A phenylalanine, set in a loop beside a proline, marked the site on the target, a Rieske domain-containing protein. The binder was a nanobody. All structures and binding outcomes here were computed predictions, not assay results.

Target sequence: MKKIVVVLLMGMFIISCSSSDDNNNNNPYLLDPLVSLNLNLNLPEYNALKFPGSSIFITQQGVKGIVIYNVNNEIYTASELSDPNHTPSDCSSMSITGIIATCPCPDDDHEYDIVTGKHRTDETLYPIQQYRIERNGDNIFVSN

Starting nanobody: EVQLVESGGGLVQAGGSLRLSCVASGISFGLENMAWYRQPPGNERDWVATILIGATYYADSVKGRFTVSRDNAKNTLYLQMNSLEPEDTATYYCWDQLNLIWGQGTLVTVSS

In silico complex, binder last:
Amino acid sequence: MKKIVVVLLMGMFIISCSSSDDNNNNNPYLLDPLVSLNLNLNLPEYNALKFPGSSIFITQQGVKGIVIYNVNNEIYTASELSDPNHTPSDCSSMSITGIIATCPCPDDDHEYDIVTGKHRTDETLYPIQQYRIERNGDNIFVSN
Amino acid sequence: EVQLVESGGGLVQAGGSLRLSCVASGISFGLENMAWYRQPPGNERDWVATILIGATYYADSVKGRFTVSRDNAKNTLYLQMNSLEPEDTATYYCWDQLNLIWGQGTLVTVSS
Repeated sequence: MKKIVVVLLMGMFIISCSSSDDNNNNNPYLLDPLVSLNLNLNLPEYNALKFPGSSIFITQQGVKGIVIYNVNNEIYTASELSDPNHTPSDCSSMSITGIIATCPCPDDDHEYDIVTGKHRTDETLYPIQQYRIERNGDNIFVSN
Repeated sequence: EVQLVESGGGLVQAGGSLRLSCVASGISFGLENMAWYRQPPGNERDWVATILIGATYYADSVKGRFTVSRDNAKNTLYLQMNSLEPEDTATYYCWDQLNLIWGQGTLVTVSS
């Protein structure tokens, strides 16, 4: 009687979800702050994020703060408010009108789309740093 | 300092109409992300309507009866309330999402 010992190697398929944005990895102006948020959409401060086209501002995280935008209740963006084409300074905190981020620095008229992160007129410039964002029920999680 | 002041509340018969105003004062700014809330007597403050750039949203209980609008030249948010019902009785507040501030409220009483 020859007993064949079959060693079953169970290969664990580790599905690695990695998000990479190579443009941001090479930006010398980026600071890499810790970002970790859990936003309850039932609070008045965050309720607007239930509605497509809304945005809110988070001032306590990021380099200059974070704008969170609801694209369609499934897709959200979380964008850093520090102008990615400036060393961070007192004037380089971007202001938002609709989906347009504008750097208020003198002699600078940089504008960005907060959905795509891209500079609006010059694709050779660095895009906005964007953070990971997801919605689960009435909570939004933002991280880097 | 930014302040919000509501006005236009009062007593109205069921089926009537009122227009509420919310005047923003302080630093001049656009009314890009504003909302109306209401607090019925003895209850929590409930969302009524939201106005964004290019979009408006309404609670199901007020859809088709209420209209939110703004006049940026006057820094004023409006709530037009038609076909009022006794259940619309509440103190109405405006909410400025950008500045995270409430107005002081205006009372609406709808009698049957």

Residues were numbered sequentially along each chain, not by an antibody scheme. That phenylalanine, the target's Phe51, lay against the nanobody's Trp47, Thr50 and Tyr57. Nearby, the target offered Pro44 and Glu45 in a loop and a strand from Gly53 to Phe57. Each mutant was built on and compared with the reference, the best design so far.

The first mutant changed the binder's tyrosine 57 to tryptophan. This CDR2 tyrosine had rested on the target's Phe51 and Pro52 and hydrogen-bonded to the Pro52 backbone. The mutant's predicted binding fell far short of the reference's. No reliable pose emerged, so the larger ring, lacking a hydroxyl, may have fitted poorly in these surroundings.

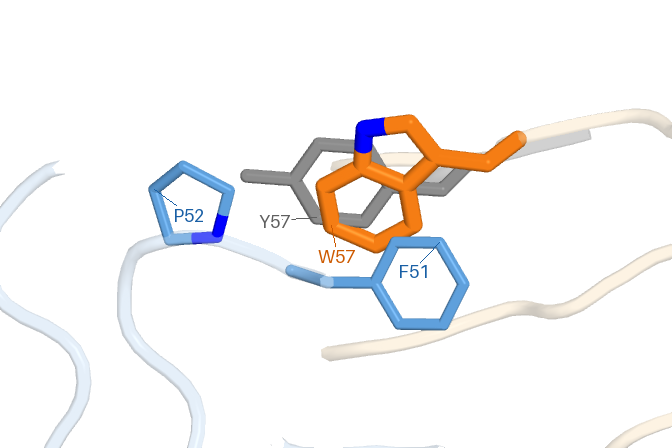
Tyrosine 57 to tryptophan near the target's Phe51 and Pro52, with the old side chain gray, the new one orange and target residues blue. In every panel, a dashed line is a polar contact in that particular model; only those that persist from model to model count as bonds in the text.

Next came leucine 100 to arginine in CDR3, where the leucine had leaned on the target's Glu45. This binder was predicted to bind more strongly and became the reference. Arg100 hydrogen-bonded to the target's Phe57 backbone, while the binder's Tyr37 gained contact with the target's Pro44 and its Gln97 left Ala48. A long hydrogen-bond donor probably suited this polar spot better than a hydrocarbon.

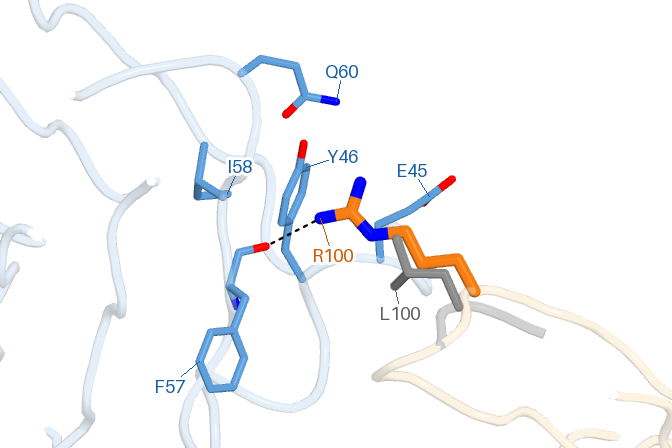
Leucine 100 to arginine, with the target's Glu45 and Phe57.

Leucine 31 to isoleucine altered a CDR1 residue with no lasting target contact. Of the two, the reference was by far the better predicted binder. The mutant could not be placed with confidence, which the contacts did not explain.

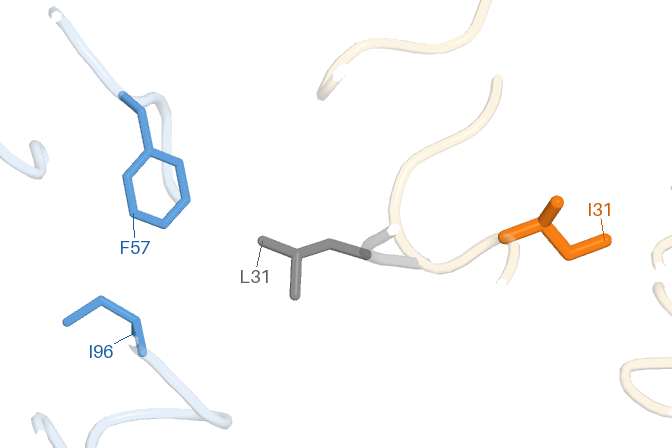
Leucine 31 to isoleucine, overlaid on the earlier pose, with the target's Phe57 and Ile96.

One mutant combined leucine 31 to proline, leucine 52 to lysine, tyrosine 57 to tryptophan and leucine 98 to valine. Leu31 had made no steady contact, while the other three had met the target's Ser54, Phe51 and Pro52, and Phe57, respectively. The result was likely a far poorer binder than the reference. Its pose was uncertain, and no single substitution could be blamed.

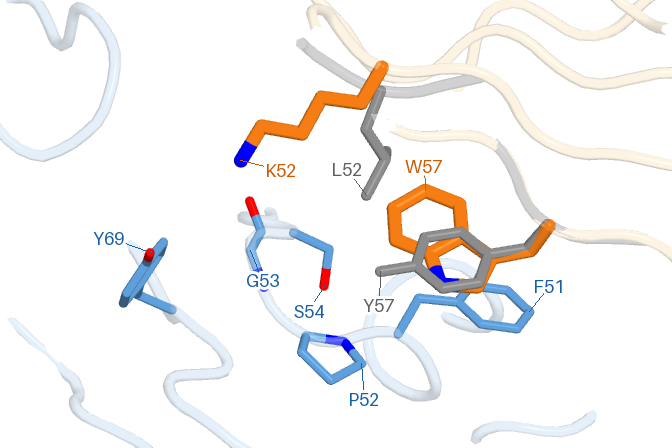
Leucine 52 to lysine and tyrosine 57 to tryptophan, overlaid on the earlier pose, with the target's Phe51, Pro52 and Ser54.

Another joined leucine 31 to methionine, asparagine 33 to valine, tyrosine 57 to arginine and glutamine 97 to tyrosine. Asn33, Tyr57 and Gln97 had hydrogen-bonded to the target's backbone at Ser55, Pro52 and Glu45, respectively. Its modelled binding greatly underperformed the reference's. No dependable pose appeared, perhaps because several polar anchors were disturbed together.

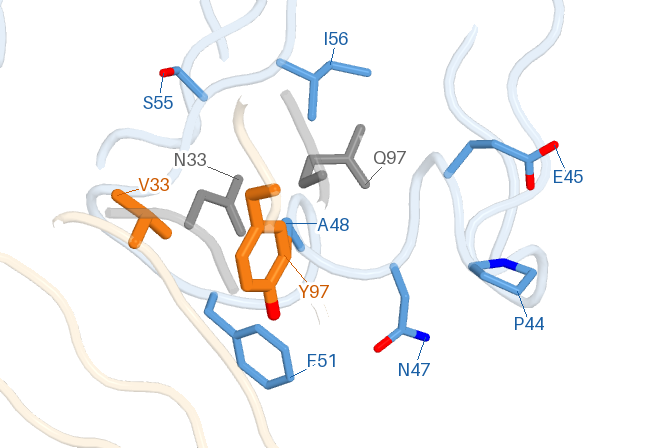
Glutamine 97 to tyrosine and asparagine 33 to valine, with the target's Glu45, Ser55 and Ile56.

Tyrosine 57 to asparagine replaced the ring lying on the target's Phe51 and Pro52. This binder was expected to bind far more weakly than the reference. It had no convincing pose, plausibly because a small amide could not cover those two rings.

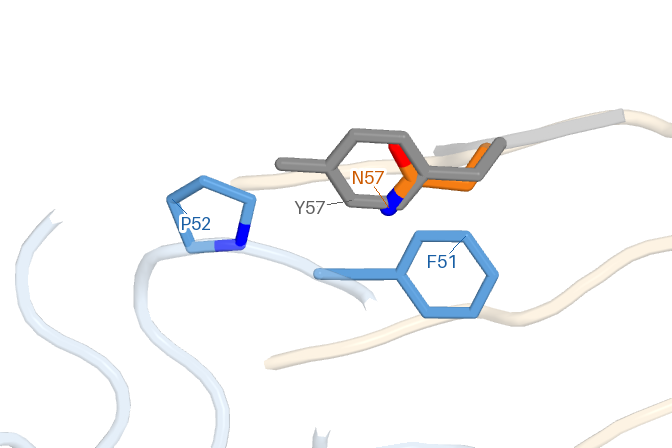
Tyrosine 57 to asparagine, with the target's Phe51 and Pro52.

Arginine 100 to glutamate reversed the charge of the residue bonded to the target's Phe57 backbone. Between reference and mutant, the prediction heavily favored the reference. The pose became unreliable. Glutamate could not donate a side-chain hydrogen bond and may have been repelled by the target's Glu45.

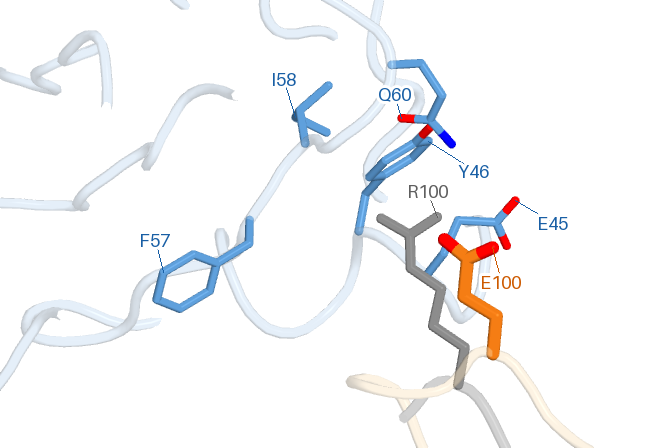
Arginine 100 to glutamate, with the target's Glu45 and Phe57.

Leucine 52 to methionine changed a CDR2 side chain that had touched the target's Ser54. This was likely a much poorer binder than the reference. No trustworthy pose was found, suggesting that shape mattered here as well as hydrophobicity.

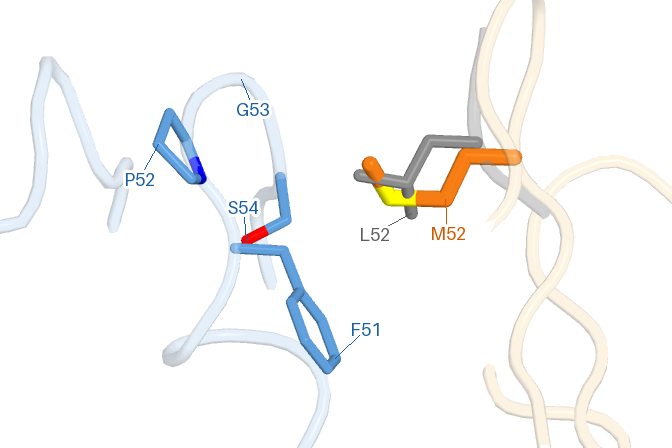
Leucine 52 to methionine, with the target's Phe51 through Ser54.

Leucine 31 to phenylalanine came with leucine 52 to tyrosine, tyrosine 57 to lysine and arginine 100 to leucine. The last three positions had engaged the target's Ser54, Phe51 and Pro52, and Phe57, respectively. Computed binding lagged far behind the reference's. The pose was unresolved, and undoing the earlier arginine substitution was only one possible cause.

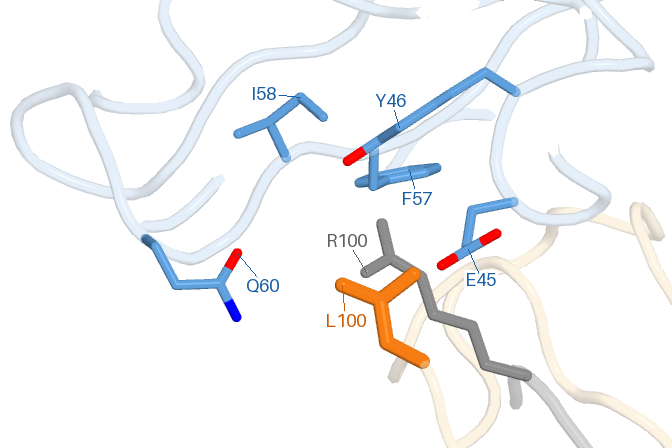
Arginine 100 to leucine, with the target's Glu45 and Phe57.

Asparagine 33 to glutamine lengthened the CDR1 residue that had hydrogen-bonded to the target's Ser55 backbone. This binder was predicted to bind more strongly and became the reference. Gln33 kept that bond and also nestled against the target's Ser54 and Ser55, so the extra methylene probably improved the fit. The binder's Gln97 regained the target's Ala48, while its Tyr57 lost the bond to Pro52.

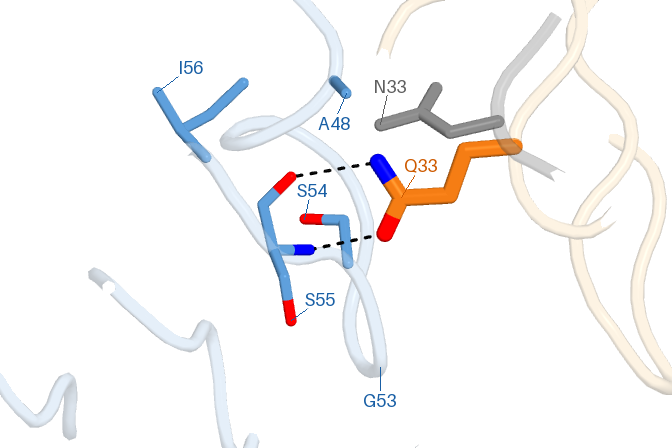
Asparagine 33 to glutamine, with the target's Ser54 and Ser55.

Alanine 55 to glycine trimmed a CDR2 residue that had no steady hold on the target. Of the pair, the mutant was the better predicted binder and was carried forward. The glycine made no lasting contact either, so any benefit was presumably indirect, perhaps an easier turn in the loop.

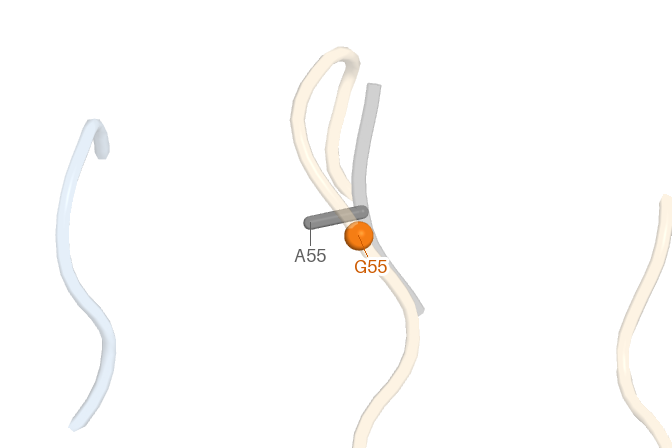
Alanine 55 to glycine, with no target residue close enough to draw.

Glutamine 33 to glutamate, leucine 52 to valine, tyrosine 57 to tryptophan and leucine 98 to phenylalanine were tried together. In the target, Gln33 had touched Ser54 and Ser55, Leu52 Phe51 and Ser54, Tyr57 Phe51, and Leu98 Phe57. The mutant was likely a poorer binder than the reference. Glu33 kept the backbone bond, Trp57 covered the target's Phe51 and Pro52, and Phe98 met its Ser55 and Phe57, but Val52 only grazed the surface. That looser fit may have contributed, though it was not tested alone.

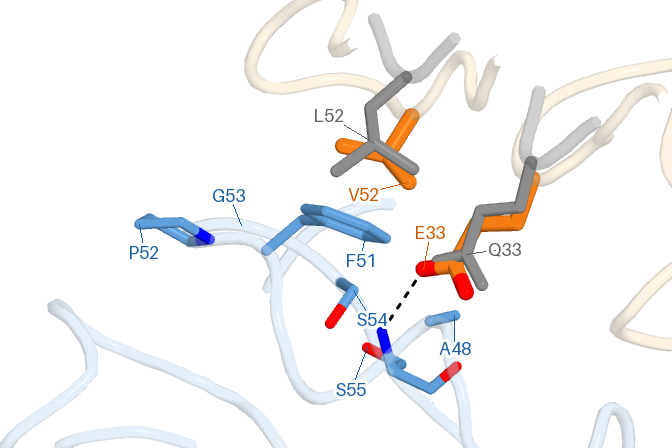
Glutamine 33 to glutamate and leucine 52 to valine, with the target's Phe51, Ser54 and Ser55.

Leucine 52 to histidine accompanied tyrosine 57 to histidine, leucine 98 to proline and arginine 100 to asparagine. The first two positions had flanked the target's Phe51, and the others had held its Phe57. Predicted binding fell well below the reference's. No credible pose remained, possibly because both patches were disrupted at once.

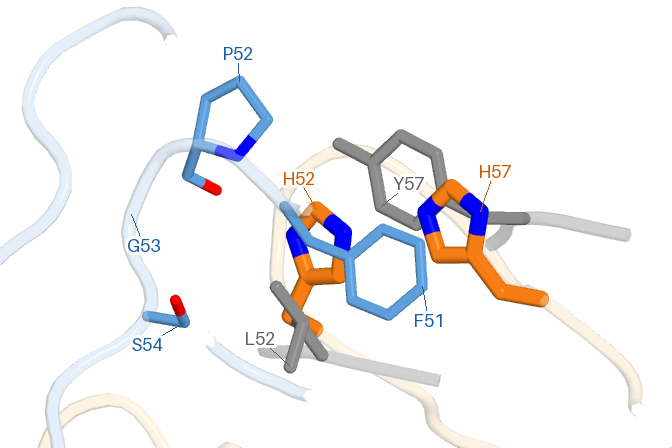
Leucine 52 and tyrosine 57 to histidine, with the target's Phe51 through Ser54.

Isoleucine 53 to proline, tyrosine 57 to tryptophan, leucine 98 to arginine and asparagine 99 to arginine formed another mutant. Tyr57 had touched the target's Phe51 and Leu98 its Phe57, while the other two had no steady partner. This binder was modelled as binding more strongly and became the reference. Arg98 stayed against the target's Phe57 and hydrogen-bonded to both backbone and side chain of Ser55, and Trp57 spanned Phe51 and Pro52. The binder's Pro53 and Arg99 made no lasting contact, and its Gln97 left the target's Ala48. The new bonds may have helped, but no substitution could be credited alone. Tryptophan's earlier failure suggested that its fit depended on the rest of the binder.

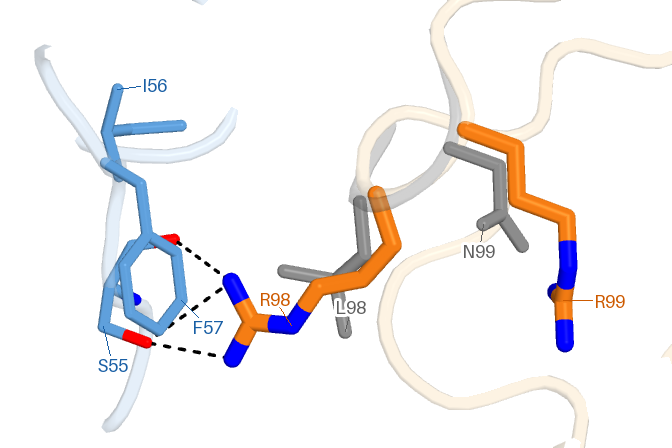
Leucine 98 and asparagine 99 to arginine, with the target's Ser55, Ile56 and Phe57.

Leucine 52 to phenylalanine enlarged the residue resting on the target's Phe51 and Ser54. Of the two, the reference was the better predicted binder. The ring also reached the target's Gly53, but the binder's Arg98 lost its bond to the Ser55 backbone, hinting that the bulk shifted the interface.

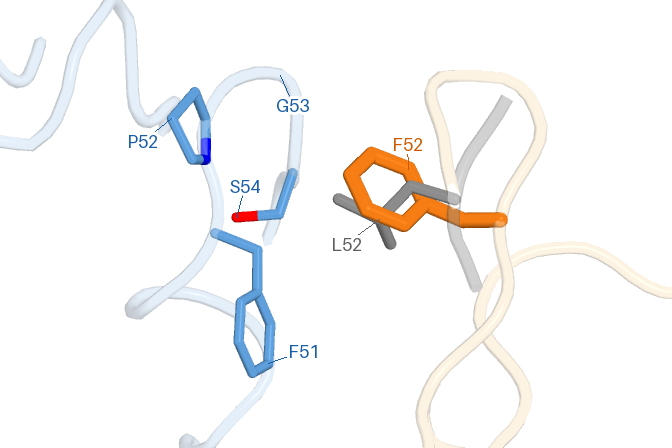
Leucine 52 to phenylalanine, with the target's Phe51, Gly53 and Ser54.

The best design carried Gln33, Pro53, Gly55, Trp57, Arg98, Arg99 and Arg100. It had a confidently modelled interface and was predicted to bind far better than the starting nanobody.

Final sequence: EVQLVESGGGLVQAGGSLRLSCVASGISFGLEQMAWYRQPPGNERDWVATILPGGTWYADSVKGRFTVSRDNAKNTLYLQMNSLEPEDTATYYCWDQRRRIWGQGTLVTVSS

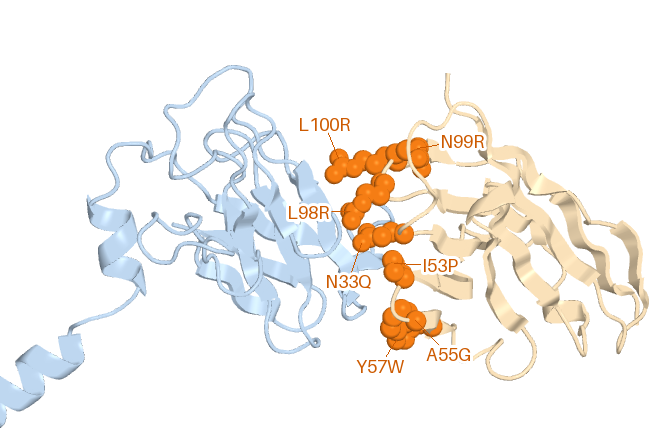
The whole final complex, with the target pale blue, the binder pale orange and side chains that differ from the start as orange spheres.

Overall, the predictions favored surrounding the target's Phe51 with the binder's Trp47, Thr50, Leu52 and a large aromatic at 57, tyrosine or tryptophan according to context. Along the target's strand, they favored long hydrogen-bond donors, with Gln33 and Arg98 reaching Ser55 and Arg100 reaching the Phe57 backbone. The binder's Tyr37, Trp95 and Trp102 enclosed the target's Pro44, and its Gln97 bonded to the Glu45 backbone, though none was tested alone. Away from the contacts, glycine was preferred at binder position 55. The predictions disfavored an acid at binder position 100, a small polar residue at 57, and replacing Leu52 or Leu31, even with similar side chains.